# Reading a minibinder interface, replacement by replacement

The starting design is a 64-residue minibinder for a GAF and ANTAR domain-containing protein from Rhodococcus. Every structure and outcome here is a computed prediction, untested by experiment.

Target sequence: MHRNPVVLSALTGAVVMIDDFEIAGPRWHAFAQAAARSGLGACRVFPLRLTERPLGALAVFTTDPWNSRPRDNAFGQSLADLAAIALWMSDVDVRSGAATIAAQHILASRTTIEQAGGVIAELDQVDIDSAMQALAARAQDRGVTVAQYSEHVVEDLGFR

Starting design: SELEEKFYNLVNKEGDKIKSVIVIILLFGGIIIFIVVYNFLPVDKKKLKKKLYKLFKKYIKKYQ

A model of the two together, with the target as the first chain:
Amino acid sequence: MHRNPVVLSALTGAVVMIDDFEIAGPRWHAFAQAAARSGLGACRVFPLRLTERPLGALAVFTTDPWNSRPRDNAFGQSLADLAAIALWMSDVDVRSGAATIAAQHILASRTTIEQAGGVIAELDQVDIDSAMQALAARAQDRGVTVAQYSEHVVEDLGFR
Amino acid sequence: SELEEKFYNLVNKEGDKIKSVIVIILLFGGIIIFIVVYNFLPVDKKKLKKKLYKLFKKYIKKYQ
């Protein structure tokens, strides 16, 4: 039983939405009250989804109540997915080879990186596992993160 | 800064299971973003924060 939406998302993988701290339900009351005292009006919390196990969460706060905007959750989850990849690329302890292998295996199931892998698989006529290995290798050769390179691959699609 | 301390305390009040909190503040449109990393400590937290700040700033501008 968690009364902190960031902790709940980090531990369970749930997306949590509090669109107005002033009218938040009783579950979030103490959290919403503290957040409102800090000048915040709303939040949405998105899990870091790199593996089957939760790594953490990305909380997005706004100063005003959250007005409905199309695709706000898709946008927020994309940020969280990119953050999860950046954490894996920059902080996967090289002394922990199992975590590196697990992260590489899971990359194929994530949004932006999955899209980039799919583009490479189609263009190069290879299976998805080979495409994901190529994605990682190309990012390394260019001195950028996999997330950064994946954004470029997806943006090239947008020009078509 | 004092704002970053407030967010750290807000997030970490209930949990001793959170190993790392990275606070990124982007004020365009009143959006503040932070990240909770569970079970891991970043090897270079400052470098990671800088990378995430640049990435989020770019991505939020496209969404705006």

The binder's second strand pairs with a target strand through backbone hydrogen bonds, from binder I32, F34, V36 and Y38 to target F61, A59, A57 and L55. Its first helix rests against target V6, F31, A34, A35 and L40. Its second helix follows a largely nonpolar target surface from F75 to L87.

Each mutant carries two replacements and is compared with the parent sequence, the best design so far.

## 1. Binder positions 56 and 63

The replacements are F to A at position 56 and Y to K at position 63. Calculations indicate that they strongly disfavor complex formation, so the parent stays.

In the parent, F56 covers target L58, L79 and A83, while Y63 lies on target F75 and hydrogen-bonds to P70 and D72. The mutant has no reliable pose, plausibly because the second helix loses both aromatic anchors.

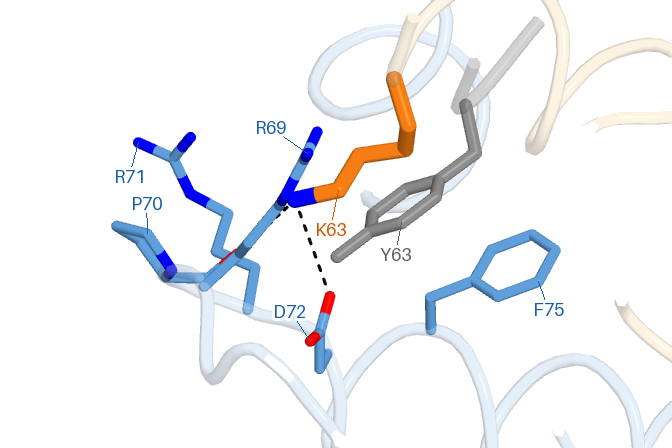
Y to K at binder position 63, old side chain gray and new orange, with target P70, D72 and F75 in blue. Throughout, dashed lines are the polar contacts of just the one model drawn; the text counts only contacts that most of the models share.

## 2. Binder positions 55 and 56

L to M at position 55 and F to Y at position 56 are predicted to hinder binding severely. We keep the parent.

Binder L55 only grazes target L82, whereas F56 sits among nonpolar side chains. Burying a hydroxyl there could be costly, but the model finds no dependable pose to inspect.

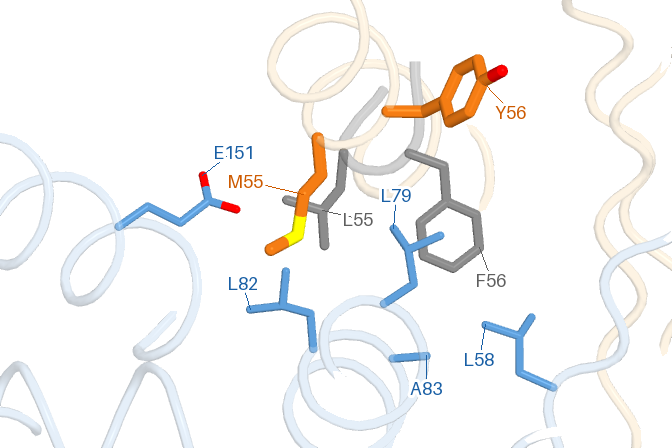
L to M at position 55 and F to Y at position 56, overlaid on the parent pose near target L58, L79, L82 and A83.

## 3. Binder positions 40 and 56

After F to Y at position 40 and F to M at position 56, modelled binding moves downward. Neither is retained.

The loop ring at 40 still meets target L55. Binder M56 keeps target L58 and L79 but loses A83, suggesting that a flexible chain fills this patch less well than a ring.

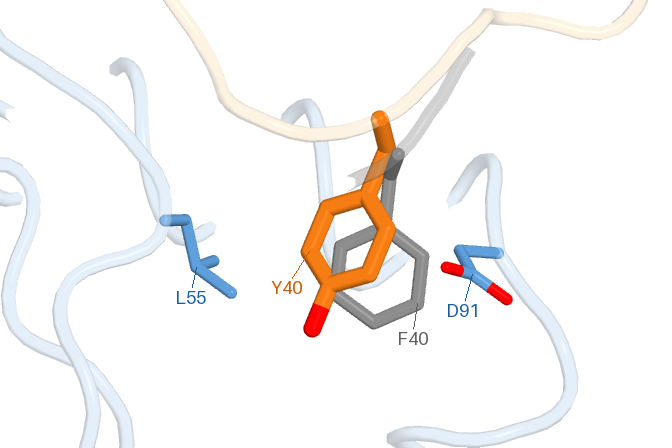
F to Y at position 40, with target L55 and D91.

## 4. Binder positions 36 and 48

This mutant has V to L at position 36 and L to Q at position 48. The parent is predicted to be much the better binder, and remains.

Binder V36 pairs with target A57 and touches V6, while binder L48 covers target A86 and L87. Leucine favors strands less than valine, and glutamine brings polarity to a greasy patch. Either might explain why no credible pose emerges.

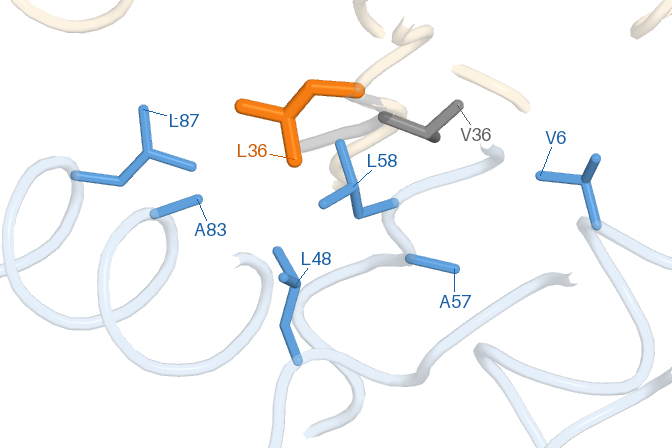
V to L at position 36, with target V6, A57 and L58.

## 5. Binder positions 59 and 62

Following Y to L at position 59 and K to L at position 62, the computed complex is more stable. This mutant becomes the parent sequence.

Binder L59 keeps target F75 and L79 but gives up S78 and L82. Position 62 has no lasting contact before or after. Binder Y63 gains hydrogen bonds involving target R69 and D72, and V43 reaches target S90, although F56 loses target A83. The helix may settle better, but neither replacement can be credited alone.

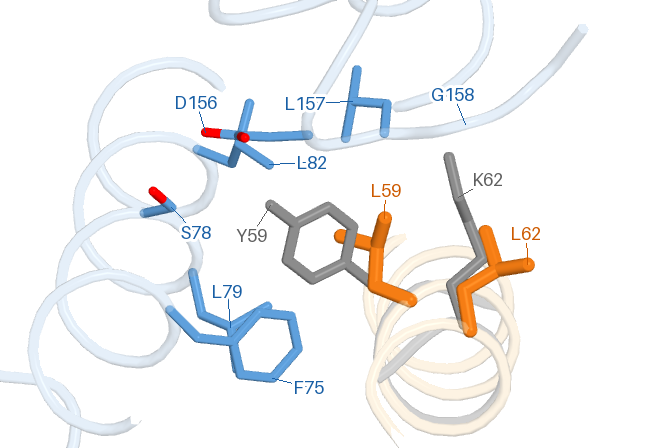
Y to L at position 59 and K to L at position 62, with target F75, S78, L79 and L82.

## 6. Binder positions 7 and 14

F to M at position 7 and E to D at position 14 are, by calculation, roughly neutral toward complex formation. The parent stands.

In the first helix, M7 keeps target L40 and adds F61, so a long nonpolar chain seems an adequate substitute. Shortening loop residue 14 removes only glancing contacts with target R3 and N4.

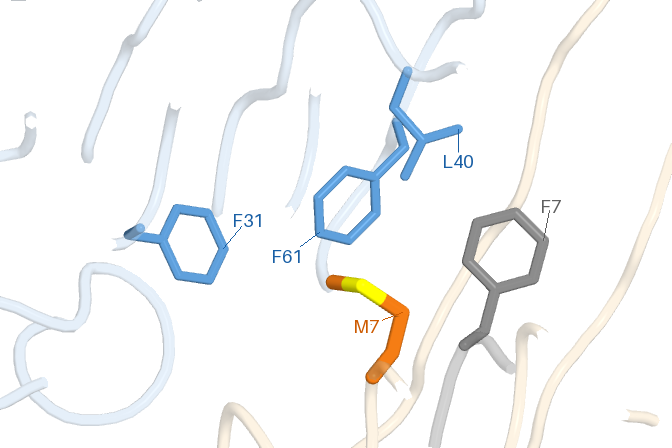
F to M at position 7, with target F31, L40 and F61.

## 7. Binder positions 34 and 59

F to Y at position 34 and L to F at position 59 greatly hinder predicted binding, and both are dropped.

Binder Y34 preserves the strand pairing. F59 regains target S78 and L82, but the new hydrogen bonds of binder Y63 vanish, as does the contact of V43 with target S90. A ring at 59 may seat the helix less favorably despite touching more.

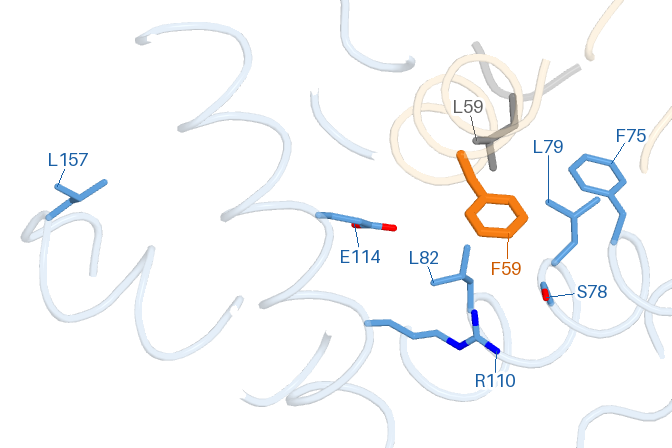
L to F at position 59, with target F75, S78, L79 and L82.

## 8. Binder positions 11 and 59

With V to Y at position 11 and L to V at position 59, modelled binding falls sharply. The parent is unchanged.

Binder V11 touches target V6 and makes a backbone hydrogen bond to N4, and the bulky tyrosine trades both for target F31. V59 still meets target F75 and L79, but valine suits helices poorly. Both replacements could contribute.

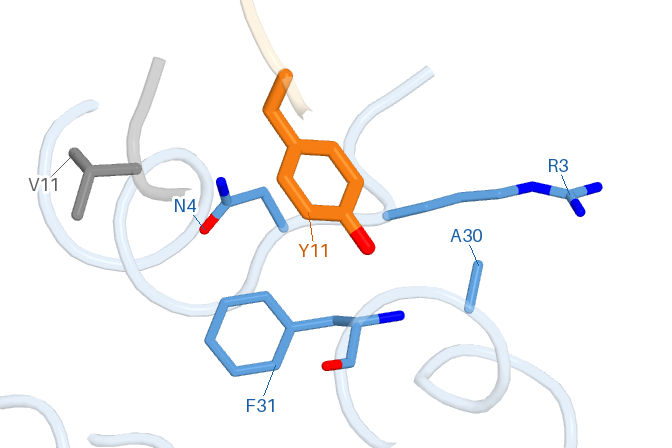
V to Y at position 11, the parent overlaid on the new pose, with target N4 and F31.

## 9. Binder positions 15 and 52

Here we have G to V at position 15 and L to A at position 52. The parent is expected to bind far better, so it stays.

Binder G15 has no persistent target contact, and L52 only brushes target A83 and A86, yet the mutant cannot be placed with confidence. The contacts do not explain this, though the binder's own fold may suffer.

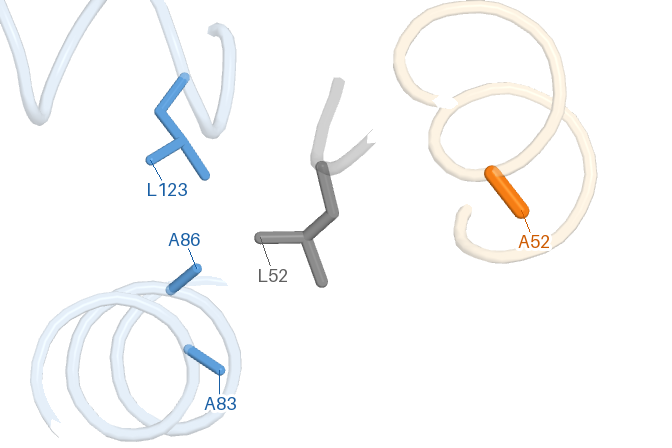
L to A at position 52, overlaid on the parent pose near target A83 and A86.

## 10. Binder positions 43 and 63

Following V to I at position 43 and Y to F at position 63, the predicted complex is less stable. Neither is kept.

Loop residue 43 leaves target S90 and just skims L87. Binder F63 still lies on target R71 and F75, but its hydrogen bonds to R69 and D72 are gone. The tyrosine hydroxyl probably helps in this pose.

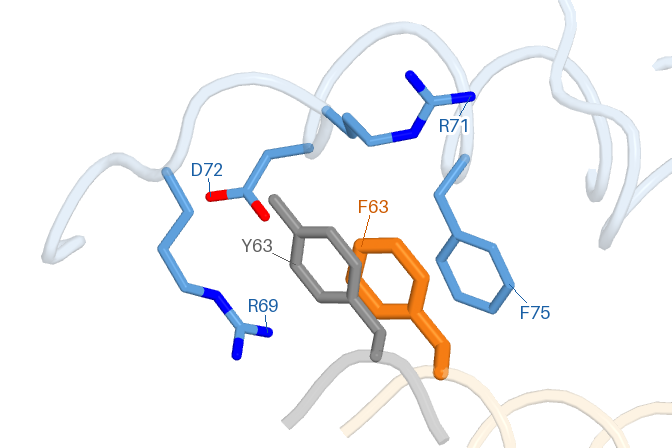
Y to F at position 63, with target R69, R71, D72 and F75.

## 11. Binder positions 6 and 30

Calculations find K to N at position 6 and G to H at position 30 essentially neutral toward complex formation. We continue with the parent.

The shorter residue at 6 loses target S38. In the loop, H30 keeps the backbone hydrogen bond to target T63 and adds packing against it. These peripheral changes may be minor, or may cancel.

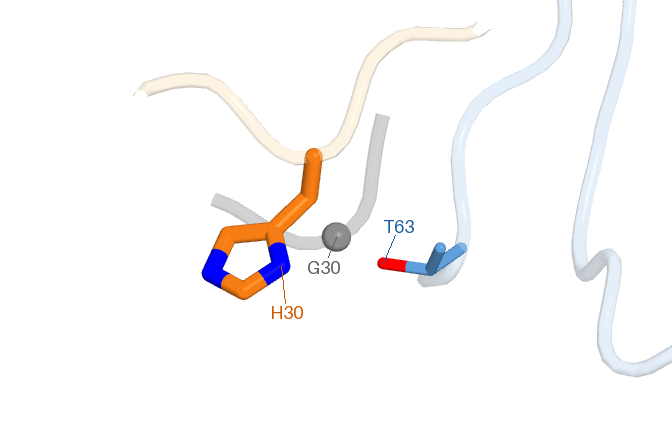
G to H at position 30, with target T63.

## 12. Binder positions 33 and 39

I to L at position 33 and N to L at position 39 are predicted to help binding greatly. This mutant is the new parent sequence.

Binder residue 33 exchanges target L58 for F75 while keeping V60. Binder N39 merely brushed target L55, and leucine now also lightly touches target L48, G56 and L87.

The pose shifts, and the strand pairing slides by two residues. Binder F34 now bonds to target F61 instead of A59, while G30 and I32 lose their backbone bonds. Binder F28 reaches target F75, and I35 reaches target L79. The new register may bury nonpolar side chains better, though we cannot tell which replacement drives it.

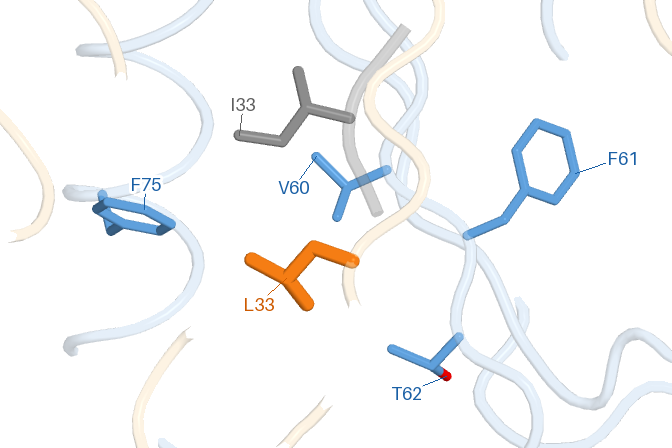
I to L at position 33, the parent overlaid on the new pose, with target V60, F61 and F75.

## 13. Binder positions 34 and 38

After F to Y at position 34 and Y to F at position 38, modelled binding moves neither up nor down appreciably. The parent holds.

Both strand residues keep their backbone bonds, to target F61 and A57 respectively. Y34 loses target L40, while F38 adds F61 to its contacts with target V6 and A59. Either ring seems acceptable in this register.

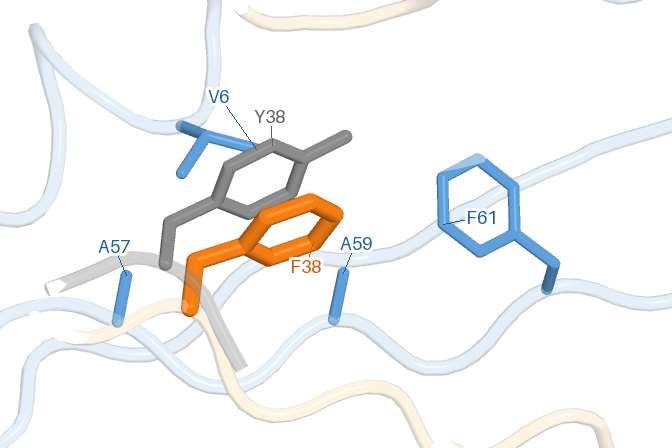
Y to F at position 38, with target V6, A57, A59 and F61.

## 14. Binder positions 36 and 56

Take V to I at position 36 and F to E at position 56. The far better predicted binder is the parent, which we retain.

Binder I36 preserves valine's contacts with target A59 and F61. E56, however, abandons target L58 and L79. The pose shifts, with binder I35 losing target L79 and I60 losing target F75. A charge facing leucines is the likelier cause.

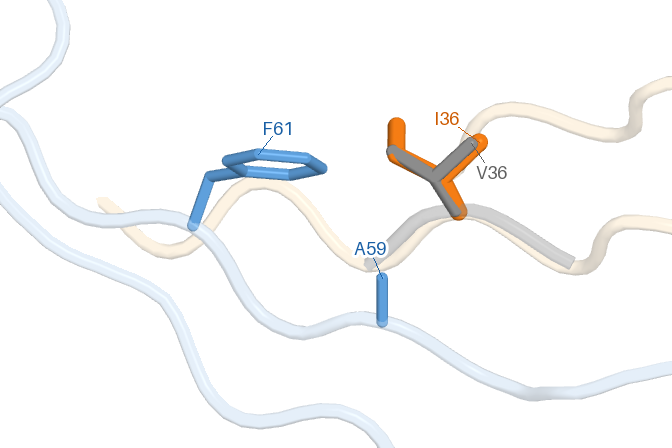
V to I at position 36, with target A59 and F61.

## 15. Binder positions 37 and 60

Following V to A at position 37 and I to Y at position 60, the computed complex is much less stable. Both are discarded.

In the parent, V37 rests on target L58 and I60 on target F75. Alanine may leave a cavity and tyrosine may crowd the helix, but no trustworthy pose is available to check.

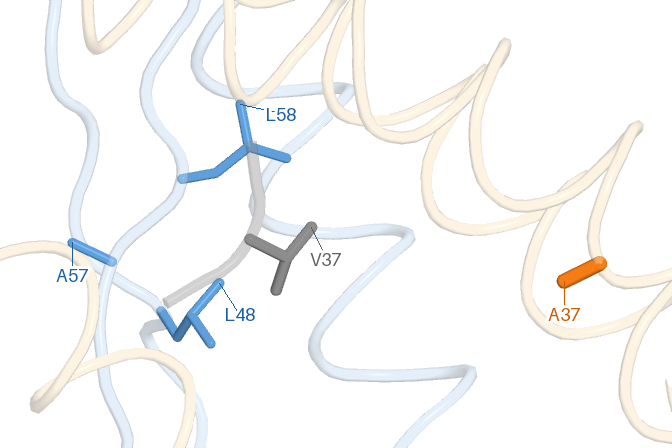
V to A at position 37, overlaid on the parent pose near target L48, A57 and L58.

## 16. Binder positions 7 and 64

F to I at position 7 and Q to R at position 64 are calculated to disfavor complex formation, leaving the parent in place.

Binder I7 keeps target L40 but loses F61, and binder F28 loses target F75. Terminal residue 64 makes no stable contact either way. Isoleucine may lack the reach that phenylalanine and, earlier, methionine provide.

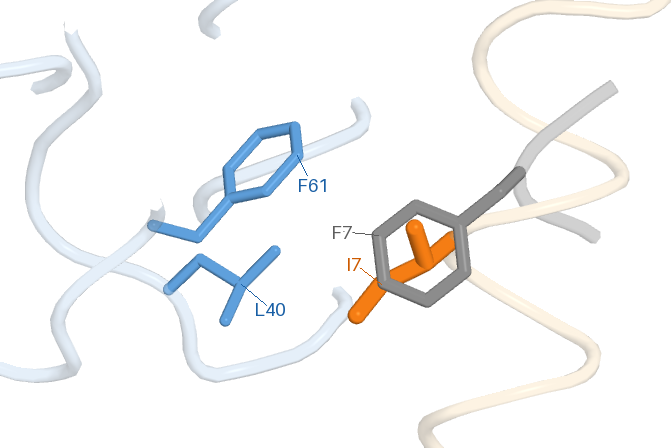
F to I at position 7, with target L40 and F61.

## 17. Binder positions 10 and 42

L to M at position 10 and P to E at position 42 are predicted to be about binding-neutral, and are not adopted.

Binder M10 keeps target A35 and F61 and swaps A34 for L40, an apparently even nonpolar exchange. Loop residue 42 only skims target D91 in both designs.

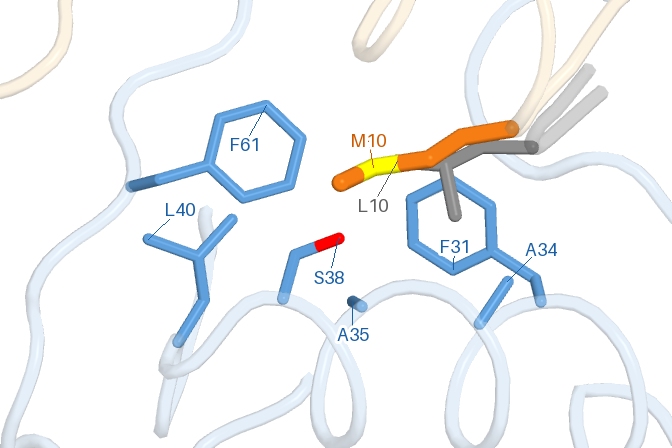
L to M at position 10, with target A34, A35, L40 and F61.

## What this target wants

The best design is mutant 12, with leucine replacing the starting residues at 33, 39, 59 and 62. It is predicted to bind far better than the start, with a confidently modelled interface.

Final design: SELEEKFYNLVNKEGDKIKSVIVIILLFGGIILFIVVYLFLPVDKKKLKKKLYKLFKKLIKLYQ

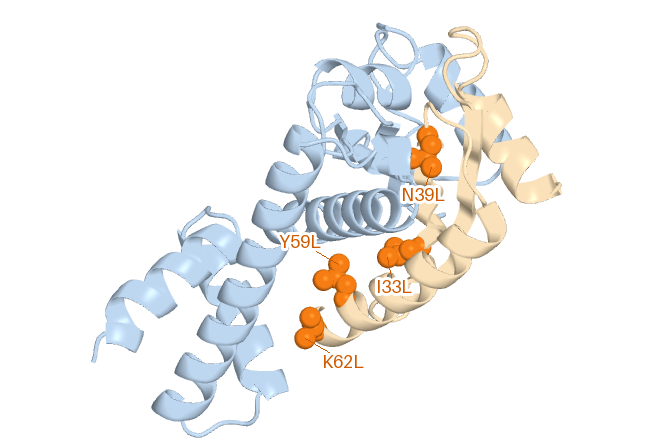
The final complex, target pale blue and binder pale orange, with side chains that differ from the start as orange spheres.

Because replacements come in pairs, preferences at single positions remain inferences. The predictions favor a strand in which binder F34, V36, Y38 and F40 pair with target F61, A59, A57 and L55. Either F or Y appears to serve at 34 and 38, and nonpolar L33, I35 and V37 cover target V60, F75, L79 and L58.

On the first helix, they favor long nonpolar side chains at 7 and 10 near target F61, and a compact valine at 11. On the second, they favor leucine at 48 and 52 against target A83, A86 and L87, and phenylalanine at 56 against target L58 and L79. Binder L59, I60 and Y63 gather around target F75.

The predictions argue against polar or charged residues at 48 and 56, against trimming 37, 52 or 56 to alanine, and against rings at 11, 59 or 60. Losing the loop glycine at 15 also looks risky.